# A nanobody against TusB: review of the interface

The nanobody covered a largely hydrophobic surface of TusB, a protein from Enterobacterales, formed by one face of a helix and the strands and loops beside it. Every structure and every outcome described here was computed, and none was measured.

Target sequence: MLHLLIHSPFKCDFNALLRMLAGGDDVLLLQDGVLAALVESHSLNCLLEKDISLHVLREDVVARGLSAQISPKAGMVSYTDFVALTVKHPKQMTW

Starting nanobody: QVQLQESGGGLVQAGGSLRLSCAASGNTSSLYVAGWYRQAPGKEREFVAAILEDGETLYADSVKGRFTISRDNAKNTVYLQMNSLKPEDTAVYYCASGLGIYWGQGTQVTVSS

Numbering is sequential along each chain and follows no antibody scheme. Target residues are marked as TusB's, and all others belong to the nanobody.

In the starting model, V33 of CDR1 and L52 of CDR2 lay against TusB Y79, while L58 met TusB V83. In CDR3, L99 rested on TusB F82 and V83, and I101 reached TusB I6 and L30. From the framework, F47 covered TusB V83 and V87, Y37 hydrogen-bonded to TusB T86, and E44 leaned on TusB P90.

Each mutant was made from, and compared with, the best design so far, called the template.

## CDR3 and CDR1 along the helix and strands

The first mutant combined G98A and L99F in CDR3 and ranked far lower than the starting design. G98 had only grazed TusB F82, while L99 had fitted against TusB F82 and V83. The mutant could not be placed reliably on the target, so its contacts were unknown. Both swaps added bulk near the helix, which suggested crowding, but the pair did not show which was responsible.

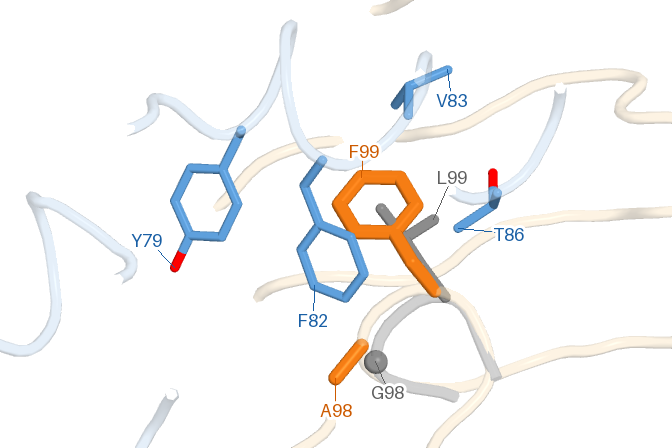
G98A and L99F are shown near TusB Y79, F82, V83 and T86, with old side chains in gray, new ones in orange and target residues in blue. In every panel, a dashed line is a polar contact in that particular model; the text follows the consensus of the predictions, so the two can differ.

G100R, also in CDR3, was predicted to destabilize the complex severely. The glycine had made glancing contact with TusB L4, Q92 and T94, and with arginine no dependable binding arrangement emerged. A long, charged side chain probably could not be accommodated so close to the target.

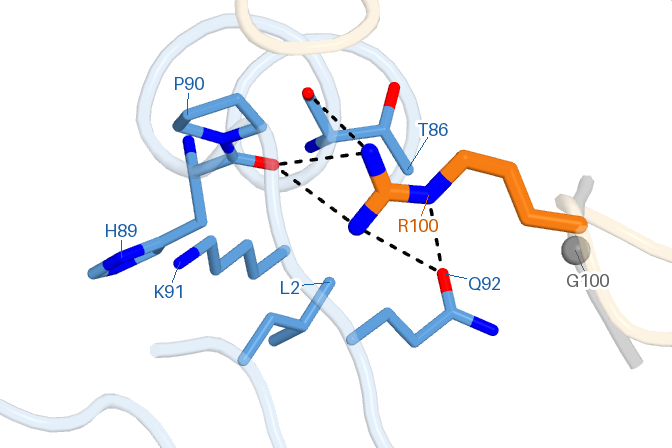
G100R is shown with TusB L2, T86, H89, P90, K91 and Q92.

With V33A in CDR1 and I101V in CDR3, the modelled interaction got weaker. V33 had contacted TusB Y79, and I101 had contacted TusB I6 and L30, but the mutant's position on the target was uncertain. Each swap trimmed a hydrophobic side chain, so lost packing was a plausible cause at either site or both.

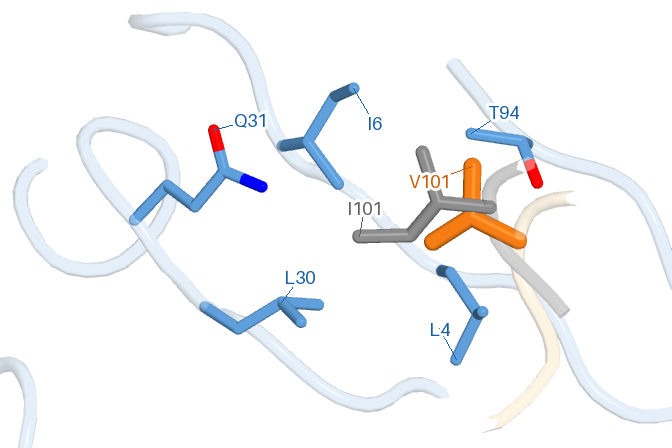
I101V is shown with TusB L4, I6, L30, Q31 and T94.

S30I in CDR1, together with G100A in CDR3, was predicted to stabilize the complex. Position 30 had no consistent contact with TusB as either serine or isoleucine. At position 100, where glycine had merely brushed the surface, alanine settled against TusB F82 and its backbone formed a hydrogen bond to TusB Q92. A methyl group can fill a small hollow and limit a loop's flexibility, which made G100A the likelier contributor, although neither swap was tested alone. This mutant became the template, with both swaps carried forward.

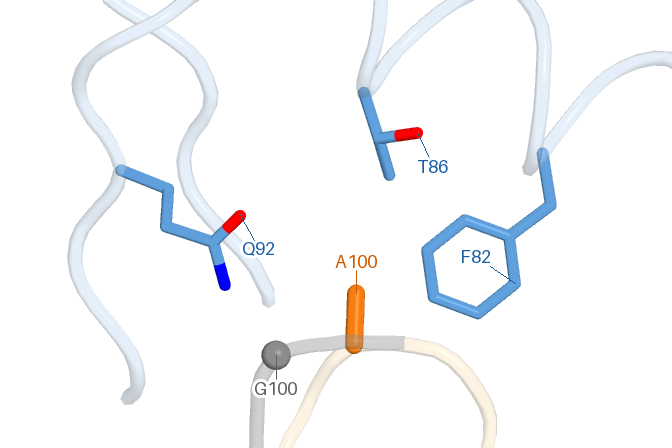
G100A is shown with TusB F82, T86 and Q92.

## CDR1 and CDR2 around TusB Y79 and T80

The mutant carrying Y32D in CDR1 and L58F in CDR2 was less likely to bind, by the model. Neither tyrosine nor aspartate at position 32 engaged the target steadily. L58 had lightly touched TusB T80 and V83 in this template, whereas F58 pressed against TusB T80. Elsewhere, the hydrogen bond between the A100 backbone and TusB Q92 disappeared. One or both swaps may have shifted the nanobody enough to trade a local contact for a distant one.

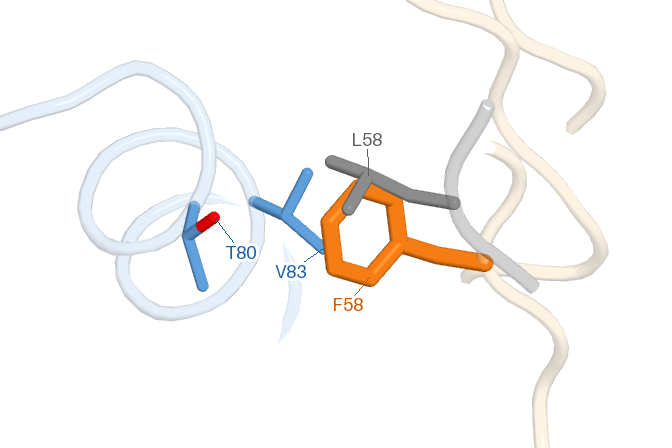
L58F is shown with TusB T80 and V83.

T57I in CDR2 was predicted to be harmless, ranking about level with the template. Neither side chain made lasting contact with TusB, which was consistent with the lack of change. The template kept its threonine.

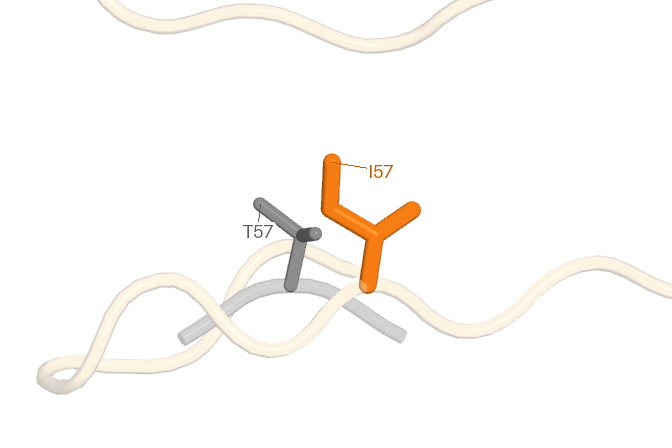
T57I is shown, with no target residue close enough to be drawn.

V33W in CDR1 ranked far lower. Valine had sat against the ring of TusB Y79, and the tryptophan mutant had no trustworthy placement. Aromatic rings can stack favorably, but the large indole presumably needed more room than this site offered.

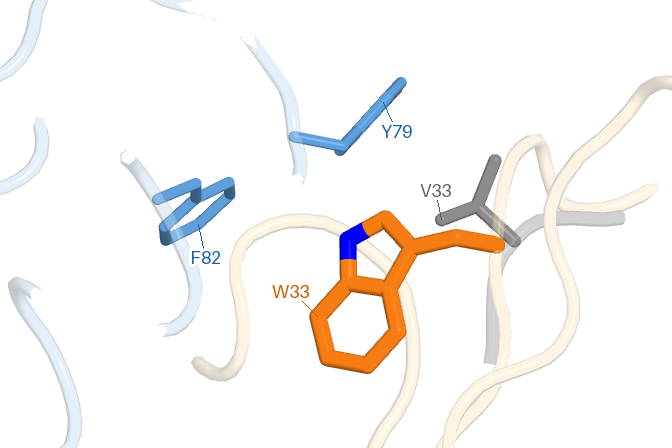
V33W is laid onto the template's pose, beside TusB Y79 and F82.

At the same position, V33I weakened the modelled interaction. Isoleucine lay against TusB Y79 as valine had, so the contacts did not explain the loss. Taken with the tryptophan mutant and the alanine-containing pair, the result suggested a site closely matched to valine, and V33 stayed.

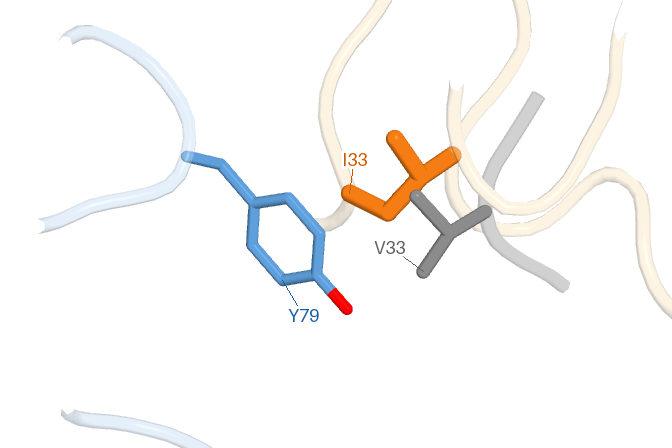
V33I is shown with TusB Y79.

## CDR3 and the surface around TusB F82

A100N was predicted to be very harmful. Alanine had supplied the contact with TusB F82 and the backbone hydrogen bond to TusB Q92, and with asparagine the model did not settle on a complex. As with arginine, the likely trouble was a larger, polar group in a space suited to a methyl.

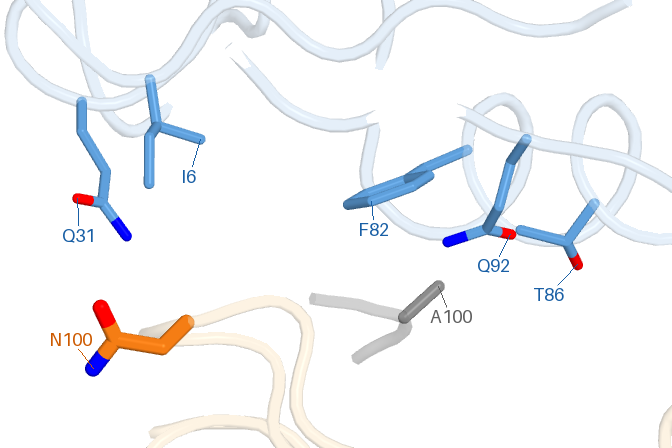
A100N is laid onto the template's pose, among TusB I6, Q31, F82, T86 and Q92.

The I101S mutant was much less likely to bind, according to the model. Isoleucine had nestled against TusB I6 and L30, while the serine version could not be positioned with confidence. A short side chain ending in a hydroxyl would be expected to cover those aliphatic residues poorly. The earlier pair containing I101V had pointed the same way.

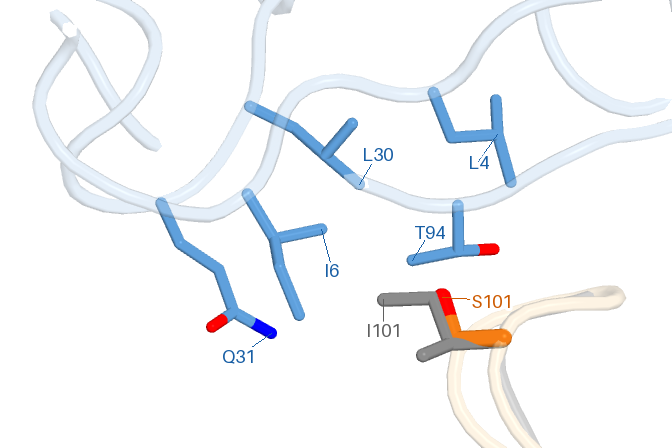
I101S is laid onto the template's pose, near TusB L4, I6, L30, Q31 and T94.

L99F, this time alone, was predicted to destabilize the complex greatly. Leucine had lain on TusB F82 and V83, and phenylalanine yielded no reliable structure of the complex. Hydrophobicity was evidently not enough, perhaps because a broad, rigid ring could not fit where the branched chain had. This swap could have accounted for the first mutant's result, leaving the effect of G98A unknown.

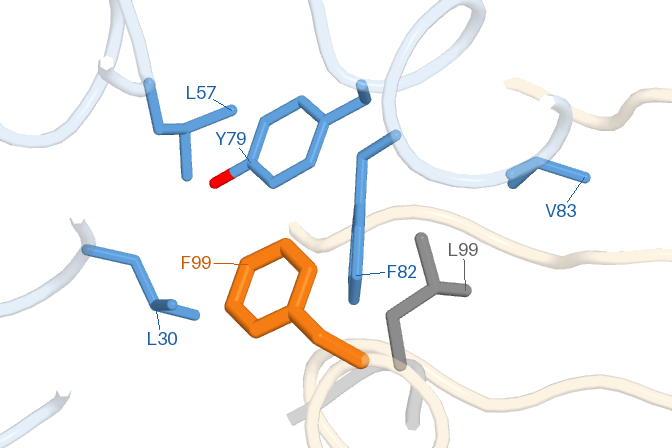
L99F is shown with TusB L30, L57, Y79, F82 and V83.

With L99D, the modelled interaction became far weaker. Leucine's contacts with TusB F82 and V83 were again at stake, and no credible bound arrangement was found. Aspartate is shorter, and its charge is costly to bury against nonpolar side chains. Together, the two substitutions suggested that this position needed both the shape and the hydrophobicity of leucine.

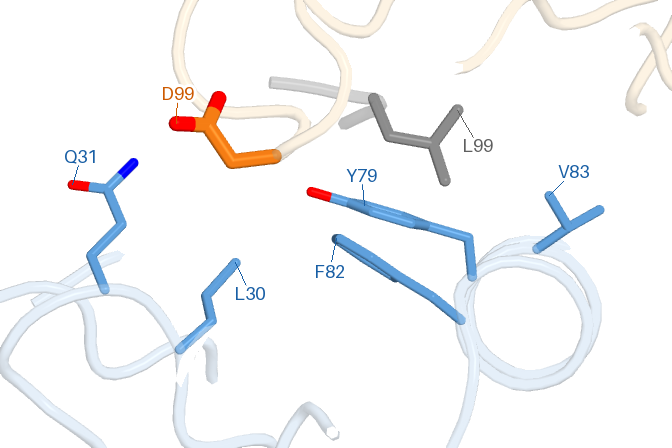
L99D is laid onto the template's pose, near TusB L30, Q31, Y79, F82 and V83.

G98P was predicted to be helpful, and it joined S30I and G100A in the template. Glycine had skimmed TusB F82, and proline made similarly faint contact with TusB Y79, so direct packing explained little. Proline restricts the backbone and may have held CDR3 in a shape that presented L99, A100 and I101 well.

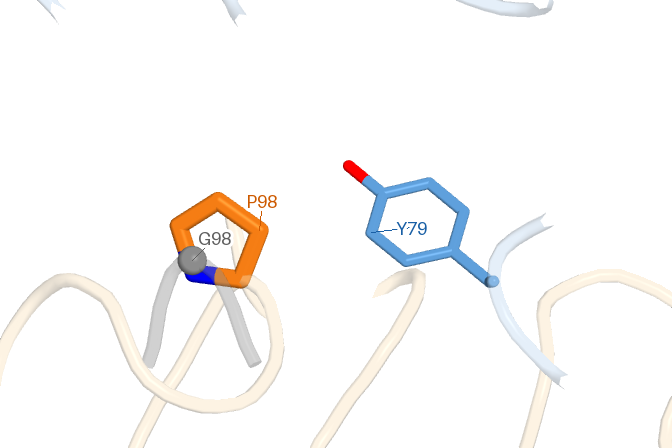
G98P is shown with TusB Y79.

## CDR2 at the rim of the interface

D54E ranked lower than the new template. Neither acidic residue was in regular contact with TusB, so the contacts gave no explanation. The swap kept the charge and added a methylene, which may have disturbed the CDR2 turn, a setting where aspartate is often favored.

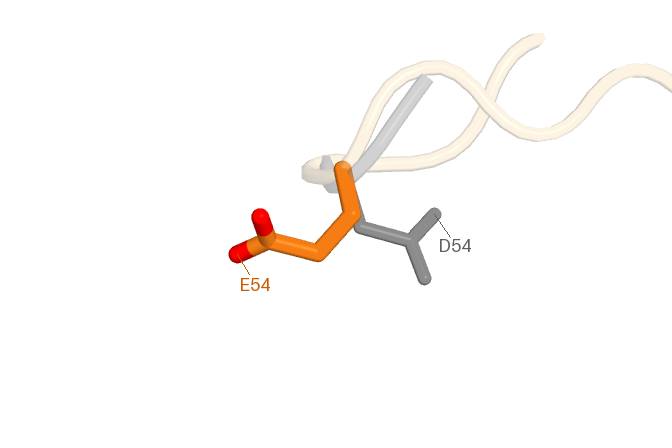
D54E is shown, with no target residue near enough to be drawn.

L52F and E56A together were predicted to be strongly harmful. In this template, L52 had only light contact with TusB Y79 and T80, and E56 just reached TusB T80. The mutant's placement was too uncertain to assign new contacts. The added ring may have crowded the helix, or losing the glutamate may have altered the loop, and the two effects could not be separated.

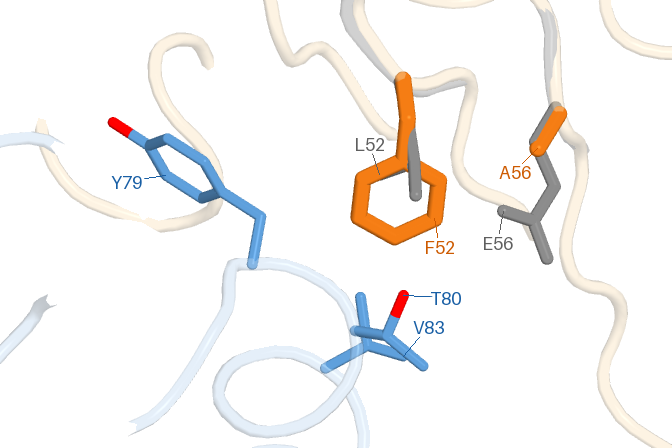
L52F and E56A are laid onto the template's pose, beside TusB Y79, T80 and V83.

T57I, tried on the template that now contained P98, ranked higher and was kept. Once again, neither threonine nor isoleucine had a steady partner on TusB, so the contacts did not account for the gain. The same swap had been neutral before G98P. Its effect may have depended on that background, or the difference may have reflected variation between predictions.

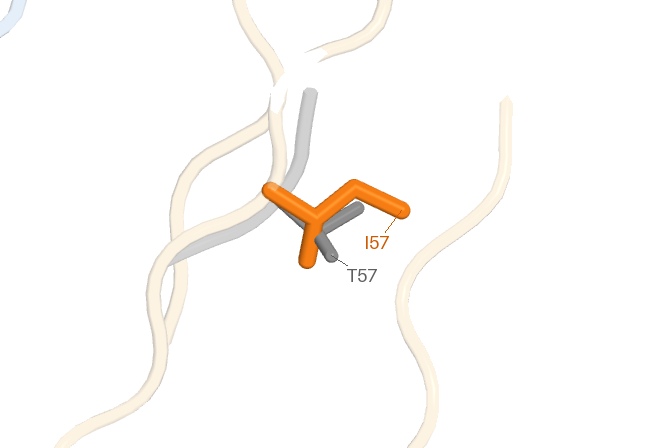
T57I is shown, with no target residue within drawing range.

## The whole interface

The best design carried S30I, T57I, G98P and G100A. It ranked far higher than the starting nanobody, and its interface was predicted with confidence.

Final nanobody: QVQLQESGGGLVQAGGSLRLSCAASGNTSILYVAGWYRQAPGKEREFVAAILEDGEILYADSVKGRFTISRDNAKNTVYLQMNSLKPEDTAVYYCASPLAIYWGQGTQVTVSS

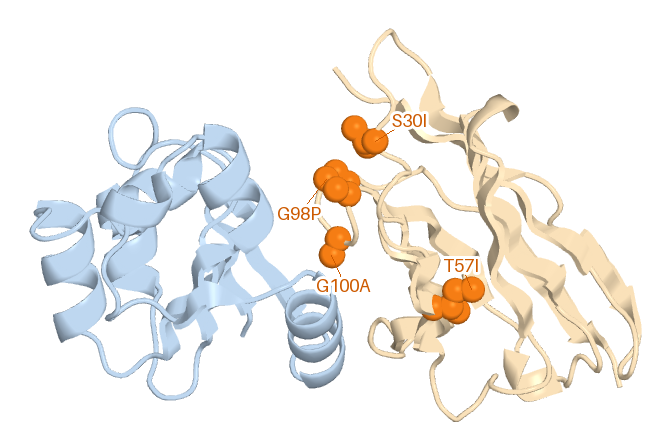
The whole final complex is shown with TusB in pale blue, the nanobody in pale orange and the side chains that differ from the start as orange spheres.

## What TusB wants from a binder

The predictions favored a closely fitted, nonpolar CDR3 gathered around TusB F82. Leucine suited position 99, where it finally lay against TusB Y79, F82 and V83. Alanine suited position 100, touching TusB F82 while its backbone hydrogen-bonded to TusB Q92. Isoleucine at position 101 spanned TusB I6, L30 and F82. Proline was favored at position 98, possibly for its effect on loop shape.

Along the helix, the favored side chains were aliphatic and of modest size: V33 and L52 on TusB Y79, and L58 on TusB T80 and V83. The framework completed the modelled interface, with F47 on TusB V83 and V87, E44 on TusB P90, and Y37 hydrogen-bonded to TusB T86. R45 hydrogen-bonded to TusB Q92 and to the backbone of TusB H89. These framework positions were never varied, so their tolerance remained unknown. Away from the contacts, the predictions preferred aspartate to glutamate at position 54 and, in the last template, isoleucine at 57, while I30 was never assessed alone.

The predictions disfavored a phenyl ring or a negative charge at position 99, larger polar or charged residues at 100, a small polar residue at 101, and side chains bigger than valine at 33. Phenylalanine at 52 or 58, alanine at 33 and valine at 101 appeared only in lower-ranked pairs, so the case against each was less direct. Overall, the model favored nonpolar side chains sized closely to this surface, and extra hydrophobic bulk was no substitute for fit.